User: The target is a c-type cytochrome from Hyphomicrobiales, possibly just one domain of it, and the binder is a 91-residue minibinder.

Target: MPDGHGRKGLPTVKNTPIIAGQHESSLLIALQEYRNGARTDDLMGRIAKNLSDDDMKALAAYFSALPWPAYREPADAASITRFQALDVEKKCTSCHREGFVGYANTPRVANQKLDYLIKILSDFHDNKRPNMPRMTALVRNLPADDIAAMAHYLAGL

Starting binder: MRRDDDDDDDEEEEEELERVSQMVDKLEALIDRAKKGGPGAIRAAIRLLRRLMETYPLSALVMFALLAAIRELERALREFERRRRRRRRRR

Modelled complex:
């Protein structure tokens, strides 16, 4: 999906993730979390609240089969250096795999929208995602500048 | 401060979020009216939503909302048809 207004003519929605091309089981987990309230978002919660399990499976299959759009927000050298130091300490690739492309239940976060990455990492930091204790533990004591560097690095892959 | 151009992009995204939220309001109302109107109204709502998807280029979020609404309506239609078949067999 292009990041300009000229291609397809469709603007992005603030703080929403790229879902096209995301791993099927990661999408299914996210939909289940929106429906049960473990992951909060007024819009996504309203959309997911009446979906059956079969509905969520069908939607996850549909969107996972779409190509991930061509989105990249280049990171500056400071953000890259700061994230590389964090990755040595936190071993982020052990879960998200090389290139941050994810695997199965662990989502792709490479080339995700910057505003969404900042939002979700801040939600982990603030313990607003209780079903995800590993991510919360990894980020709970990081300053905002580290969170910003993580988001910029991932968006710029 | 960065350039004013960055503020224009944020404003456009906020406007799109509001438009999608209003669309979700309308979808919820459509589903409610269709379910109260019975199988014919449900079929008409499904046809409308599928036509919108076929007619317009839509963002992934809008597609998700429309497909979710169609799934809910299709489930409601199957329940009406299942109940009708059971009634015919009993009579």
């Amino acid at each position: 999906m292009p990041d300009g207004h000229g291609r397809k003519g469709l603007p992005t929605v603030k703080n929403t993730p790229i879902i096209a091309g995301q791993h099927e089981s990661s999408l299914l987990i996210a939909l289940q979390e929106y429906r049960n309230g473990a992951r909060t978002d007024d819009l996504m919660g309203r959309i997911a609240k009446n979906l059956s399990d079969d509905d969520m499976k069908a939607l996850a299959a549909y969107f996972s089969a779409l190509p991930w759009p061509a989105y990249r927000e280049p990171a500056d050298a400071a953000s890259i250096t700061r994230f590389q130091a964090l990755d040595v300490e936190k071993k982020c690739t052990s879960c998200h795999r090389e290139g941050f492309v994810g695997y199965a239940n662990t989502p792709r976060v490479a080339n995700q929208k910057l505003d969404y990455l900042i939002k979700i990492l801040s939600d982990f930091h603030d313990n607003k995602r209780p079903n995800m204790p590993r991510m919360t533990a990894l980020v709970r004591n990081l300053p905002a500048d580290d969170i910003a560097a993580m988001a910029h690095y991932l968006a710029g892959l | 401060m960065r350039r004013d151009d960055d503020d224009d992009d944020d404003e456009e995204e906020e406007e799109e979020l509001e438009r999608v939220s209003q669309m979700v309001d309308k979808l919820e109302a459509l589903i409610d009216r269709a379910k109260k109107g019975g199988p014919g109204a449900i079929r008409a709502a499904i046809r409308l939503l599928r036509r919108l998807m076929e007619t317009y280029p839509l963002s992934a979020l809008v597609m998700f909302a429309l497909l979710a609404a169609i799934r809910e309506l299709e489930r409601a239609l199957r329940e009406f048809e299942r109940r009708r078949r059971r009634r015919r067999r009993r009579r």

What is the site like?

Expert: It combines a loop region of the target, including Val13, Ile19 and Ala20, with a helical surface. That surface has the nonpolar Leu43, Met44, Ile47, Leu59 and Phe63 alongside the charged Arg46 and Asp55. The binder meets it mainly with helices 2 and 4. Every structure here is computed, and each mutant's outcome comes from a prediction of its interface, with nothing measured.

User: Take the starting binder as the incumbent, the best design so far. What happens with L58P, in a loop, and R75W, in helix 4?

Expert: The pair brings a large predicted loss. In the incumbent, Arg75 forms a salt bridge with the target's Asp55 and a hydrogen bond to its Asn50 backbone, while Leu58 only grazes the target's Leu10. Tryptophan cannot replace that charge, and proline may distort the loop. The mutant has no reliable placement on the target, so the blame cannot be divided.

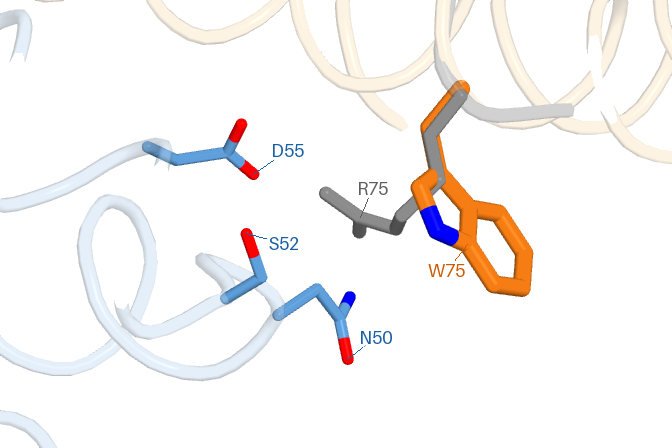
R75W is laid onto the incumbent's pose near target Asn50, Ser52 and Asp55, with the old side chain gray, the new one orange and target residues blue. Each close-up shows one of several predicted models, with close polar atoms joined by dashes; the description keeps to bonds found in a majority of the models.

User: What about A60Q, in helix 4?

Expert: It comes out ahead in the prediction and becomes the incumbent. Ala60 touches only the target's Ile19. Gln60 also reaches Ile18 and hydrogen-bonds to the backbone of Ile19 and Ala20. The longer neutral side chain probably engages a loop that alanine is too short to use fully, even though binder Glu13 and Leu17 lose contacts.

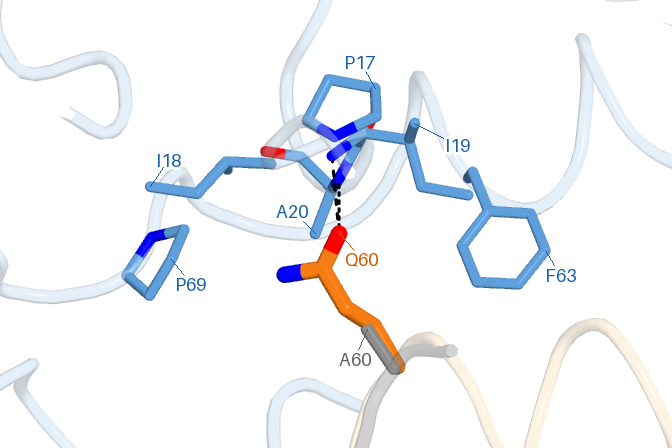
A60Q is shown with target Ile18, Ile19 and Ala20.

User: Suppose V24I in helix 2 joins Q60D, L61I and F64K in helix 4.

Expert: That mutant falls far behind in the prediction, with no dependable bound structure. The incumbent's Phe64 sits among the target's Leu31, Met44, Ile47, Leu59 and Phe63, where burying a lysine is likely costly. Asp60 would also replace the glutamine's hydrogen-bond donor with a negative charge. These are suspects only, since the edits at 24 and 61 come along too.

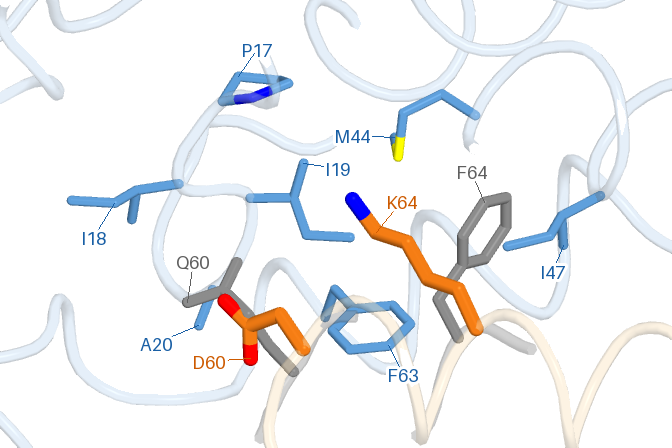
F64K and Q60D are laid onto the incumbent's pose near target Ile19, Ala20, Met44, Ile47 and Phe63.

User: And L58N alone, in the loop?

Expert: The prediction is essentially unchanged, so the incumbent stays. Leu58 has no persistent contact with the target, and Asn58 rests against the target's Leu10. That peripheral touch seems to add little.

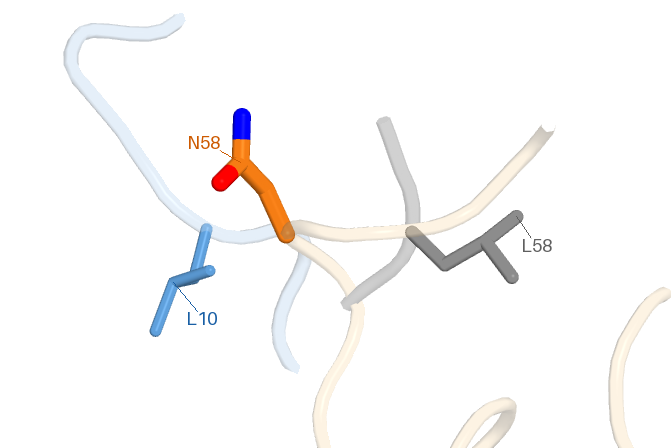
L58N is shown beside target Leu10.

User: How does V24D, in helix 2, fare?

Expert: It is computed to be unfavorable. Val24 lies against the target's Arg46 and Ile47. Asp24 makes a salt bridge with Arg46 but lets go of Ile47, and binder Glu28 loses its own bridge to Arg46. The mutant apparently just swaps one ion pair for another while giving up nonpolar packing.

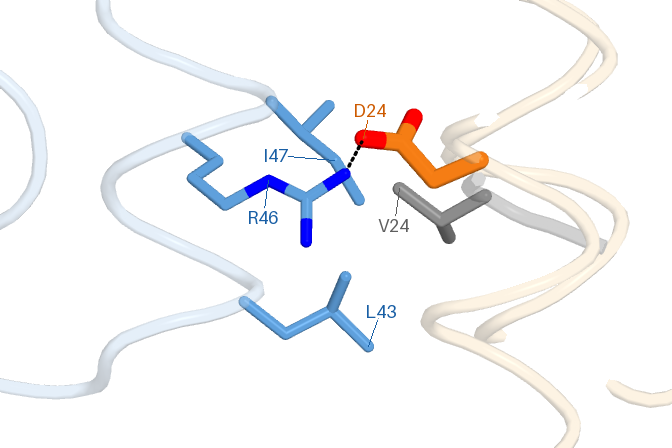
V24D is shown with target Leu43, Arg46 and Ile47.

User: Back in helix 4, what does Q60Y do?

Expert: It comes out level in the prediction, and Gln60 is kept. Tyr60 gives up the backbone hydrogen bonds and instead leans on the target's Gly6, Ala20 and Leu66. The ring's packing may compensate, which suggests that those bonds are not the only way to use this position.

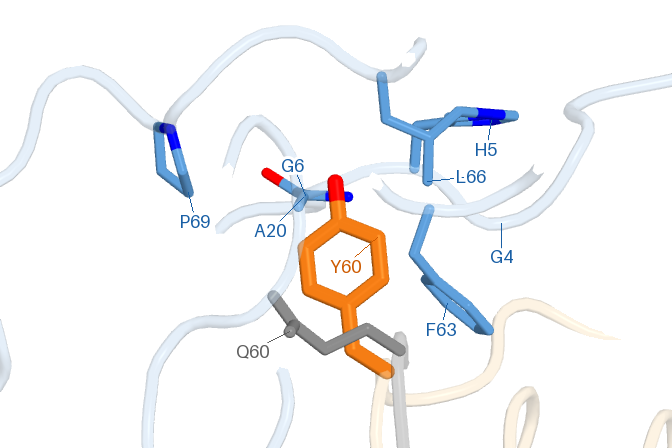
Q60Y is shown with target Gly6, Ala20 and Leu66.

User: Consider E13Y in helix 1, E16R and L58H in loops, and E72Q in helix 4.

Expert: Together they give a predicted gain, and all enter the incumbent. Glu13 sits near the target's like-charged Asp115, whereas Tyr13 is neutral and touches the target's Lys14. Arg16 trades the glutamate's contact with target Pro11 for glancing ones nearby. His58 makes no lasting contact, and Gln72, like the glutamate before it, only skims the target. Relief of charge repulsion may help this very acidic binder, but no single edit can be credited.

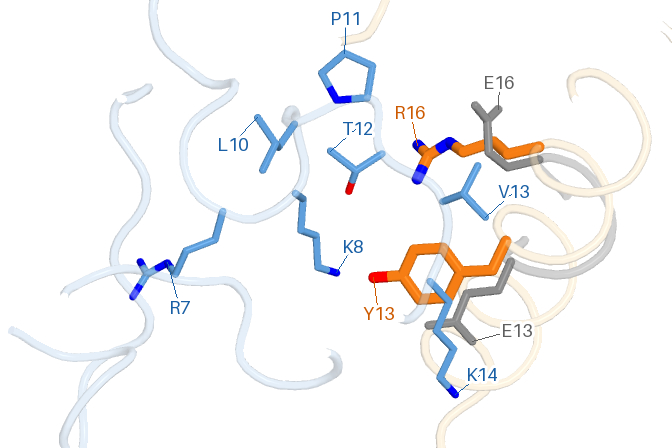
E16R and E13Y are shown with target Pro11, Thr12, Val13 and Lys14.

User: What follows from F64L with R71V, both in helix 4?

Expert: The pair is computed to be favorable and is carried forward. Leu64 keeps the phenylalanine's contacts with the target's Met44, Leu59 and Phe63, loses Leu31, Ile47 and Leu51, and adds Ile19. Val71 gives up the arginine's salt bridge to target Asp55 but still touches that residue and now meets Leu59. Binder Gln72 also settles against target Leu51. Smaller nonpolar side chains may seat the helix better, though either edit could be responsible.

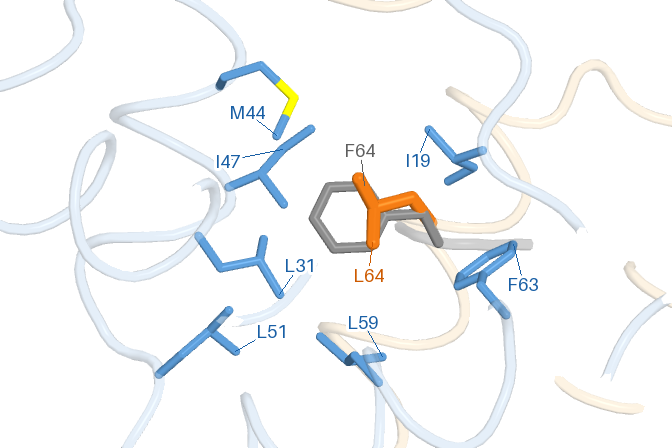
F64L is shown among target Ile19, Met44, Ile47, Leu59 and Phe63.

User: How about Q60K and R75K, in the same helix?

Expert: The predicted loss is large, and the mutant finds no convincing position on the target. Lysine at 60 would put a charge where glutamine bonds to the target's Ile19 and Ala20 backbone. At 75 it keeps the charge but lacks arginine's broad guanidinium group, which serves both target Asp55 and the Asn50 backbone. Either change might do the damage.

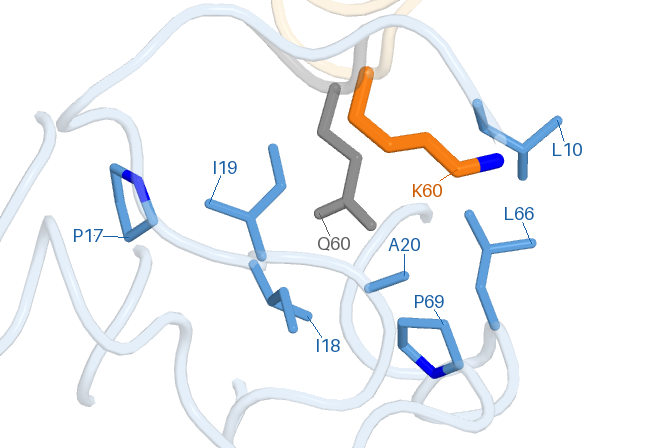
Q60K is shown near target Ile18, Ile19 and Ala20.

User: What if S59Y, in the loop just before helix 4, accompanies Q60I?

Expert: This mutant comes out behind in the prediction. Ser59 touches the target's Pro11 and Thr12, while Tyr59 shifts to Leu10. Ile60 contacts the target's Ile19 and Phe63 but cannot make the glutamine's hydrogen bonds. Tyrosine at 60 manages without them, so their loss is at most part of the explanation, and the bulk at 59 may matter too.

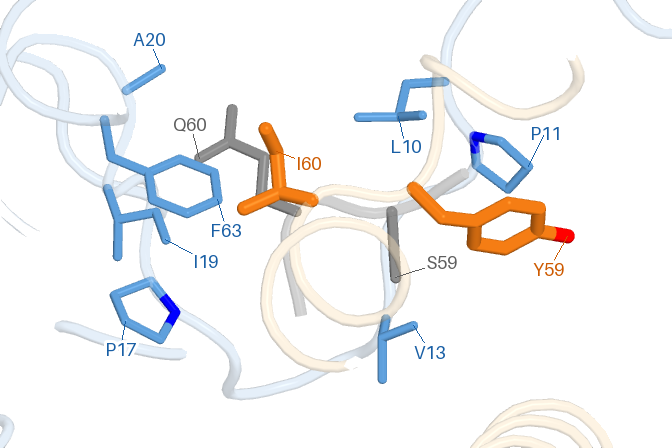
Q60I and S59Y are shown with target Leu10, Pro11, Ile19 and Phe63.

User: What do V20A, in helix 2, and R75W do together?

Expert: They bring a predicted loss. Val20 rests on the target's Leu43, which Ala20 hardly reaches. Trp75 holds no stable contact, so the links to target Asn50, Ser52 and Asp55 disappear. Both losses plausibly count. This mutant still docks, so tryptophan at 75 does not always abolish the modelled complex.

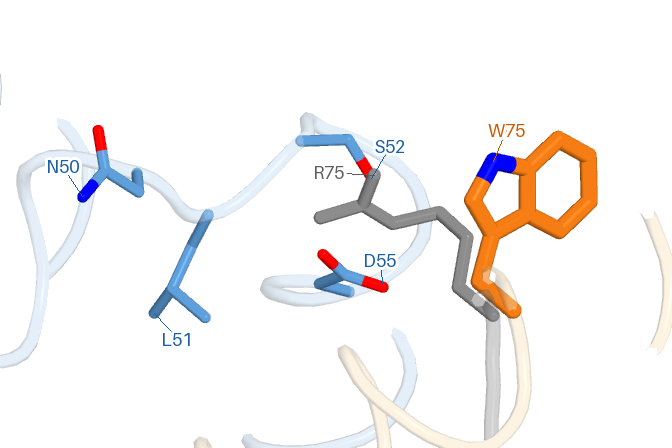
R75W is shown near target Asn50, Ser52 and Asp55.

User: And V71N by itself, in helix 4?

Expert: The edit is computed to be unfavorable. Asn71 stays against the target's Asp55 but loses the valine's contact with Leu59, and binder Gln72 parts from target Leu51. Although an acid lies next door, this spot seems to suit a small nonpolar side chain better than a small polar one.

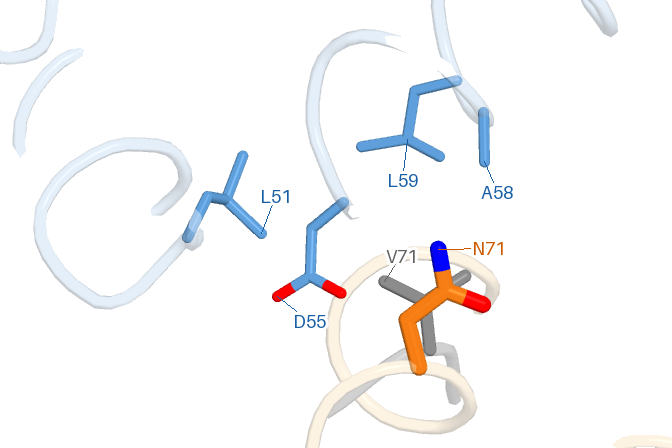
V71N is shown with target Asp55 and Leu59.

User: What about E11L in helix 1 with L17E in helix 2?

Expert: There is no clear predicted change, and neither edit is kept. Position 11 stays clear of the target with either residue, and Glu17 touches the target's Val13 as Leu17 does. That contact seems undemanding, perhaps because it lies at the rim.

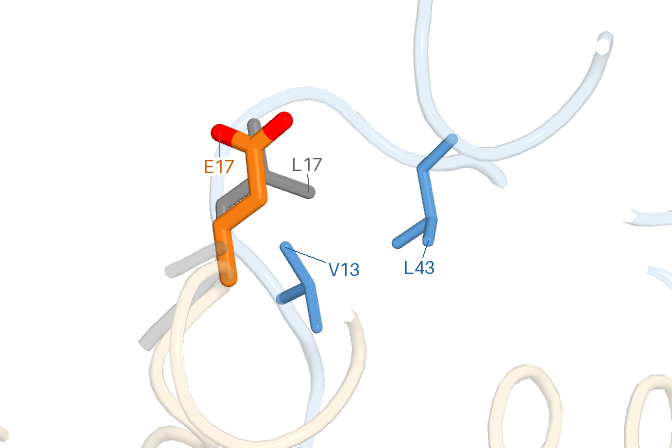
L17E is shown with target Val13 and Leu43.

User: How does S21Y in helix 2 do with P57R in the loop?

Expert: The mutant ties with the incumbent in the prediction and does not replace it. Ser21 hydrogen-bonds to the target's Arg46, whereas Tyr21 bonds to Asp42 and lies against Leu43. Arg57 loses the proline's faint touch on target Pro11. One set of edge contacts appears to stand in for another.

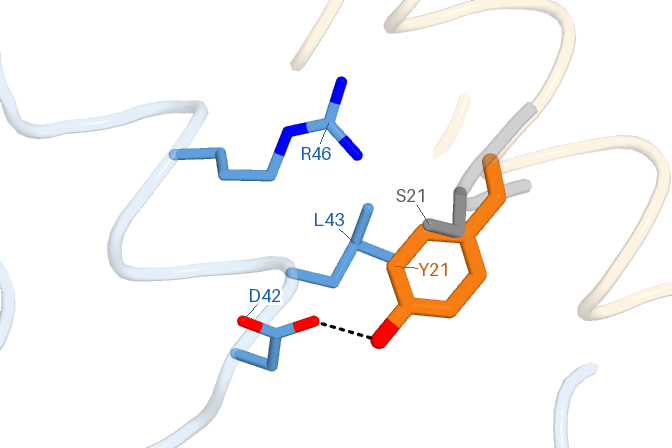
S21Y is shown with target Asp42, Leu43 and Arg46.

User: Take E12S in helix 1, E14R in a loop, and L61F and Q72E in helix 4.

Expert: The combination ends up behind in the prediction. Positions 12 and 14 have no regular target contact before or after. Phe61 keeps the leucine's contacts with target Val13 and Leu43 and adds Thr16, Met44 and Ile47, but binder Val24 loses Ile47. Glu72 loosens the glutamine's hold on target Asn50 and Leu51 and brings a negative charge near Asp55. Crowding or repulsion could explain the loss, but neither is isolated.

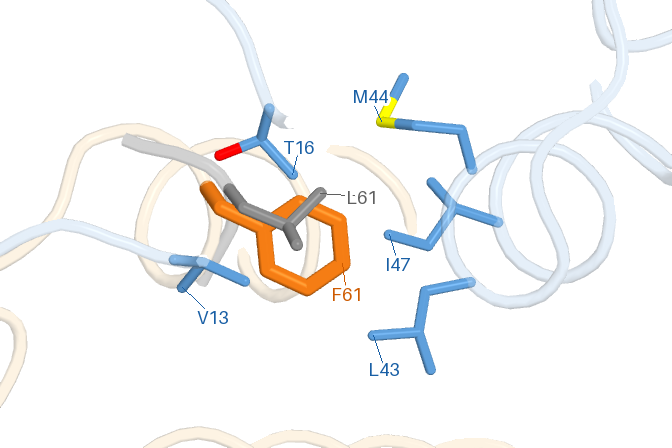
L61F is shown with target Val13, Thr16, Leu43, Met44 and Ile47.

User: Which design is best overall?

Expert: It is the incumbent carrying E13Y, E16R, L58H, A60Q, F64L, R71V and E72Q. It comes out far ahead of the start in the prediction, with a confidently modelled interface, though whether it really binds is unknown.

Final binder: MRRDDDDDDDEEYEERLERVSQMVDKLEALIDRAKKGGPGAIRAAIRLLRRLMETYPHSQLVMLALLAAIVQLERALREFERRRRRRRRRR

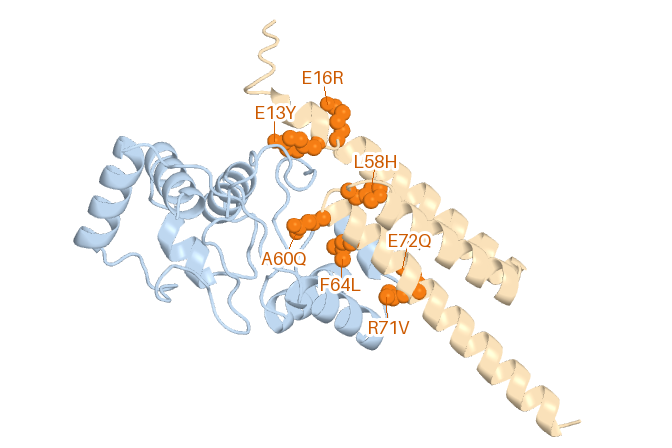
The final complex has the target in pale blue, the binder in pale orange and the side chains that differ from the start as orange spheres.

User: So what does this target want from a binder?

Expert: The predictions favor a nonpolar core with polar anchors on either side. In binder helix 4, Leu64 fits among the target's Ile19, Met44, Leu59 and Phe63, and Val71 meets Leu59. In helix 2, Val20 and Val24 cover the target's Leu43 and Ile47, while Asp25 and Glu28 pair with its Arg46. One anchor is binder Gln60, bonded to the target's loop backbone, although tyrosine does about as well. The other is binder Arg75, bridging target Asp55 and the Asn50 backbone. Binder positions 11, 17, 21 and 57 look tolerant, and 58 accepts leucine, asparagine or histidine.

The clearest things to avoid are aspartate at 24 and asparagine at 71. Charges at 60 or 64, replacements for Arg75, proline at 58 and aromatic bulk at 59 or 61 also accompany predicted losses, but only in combination with other edits.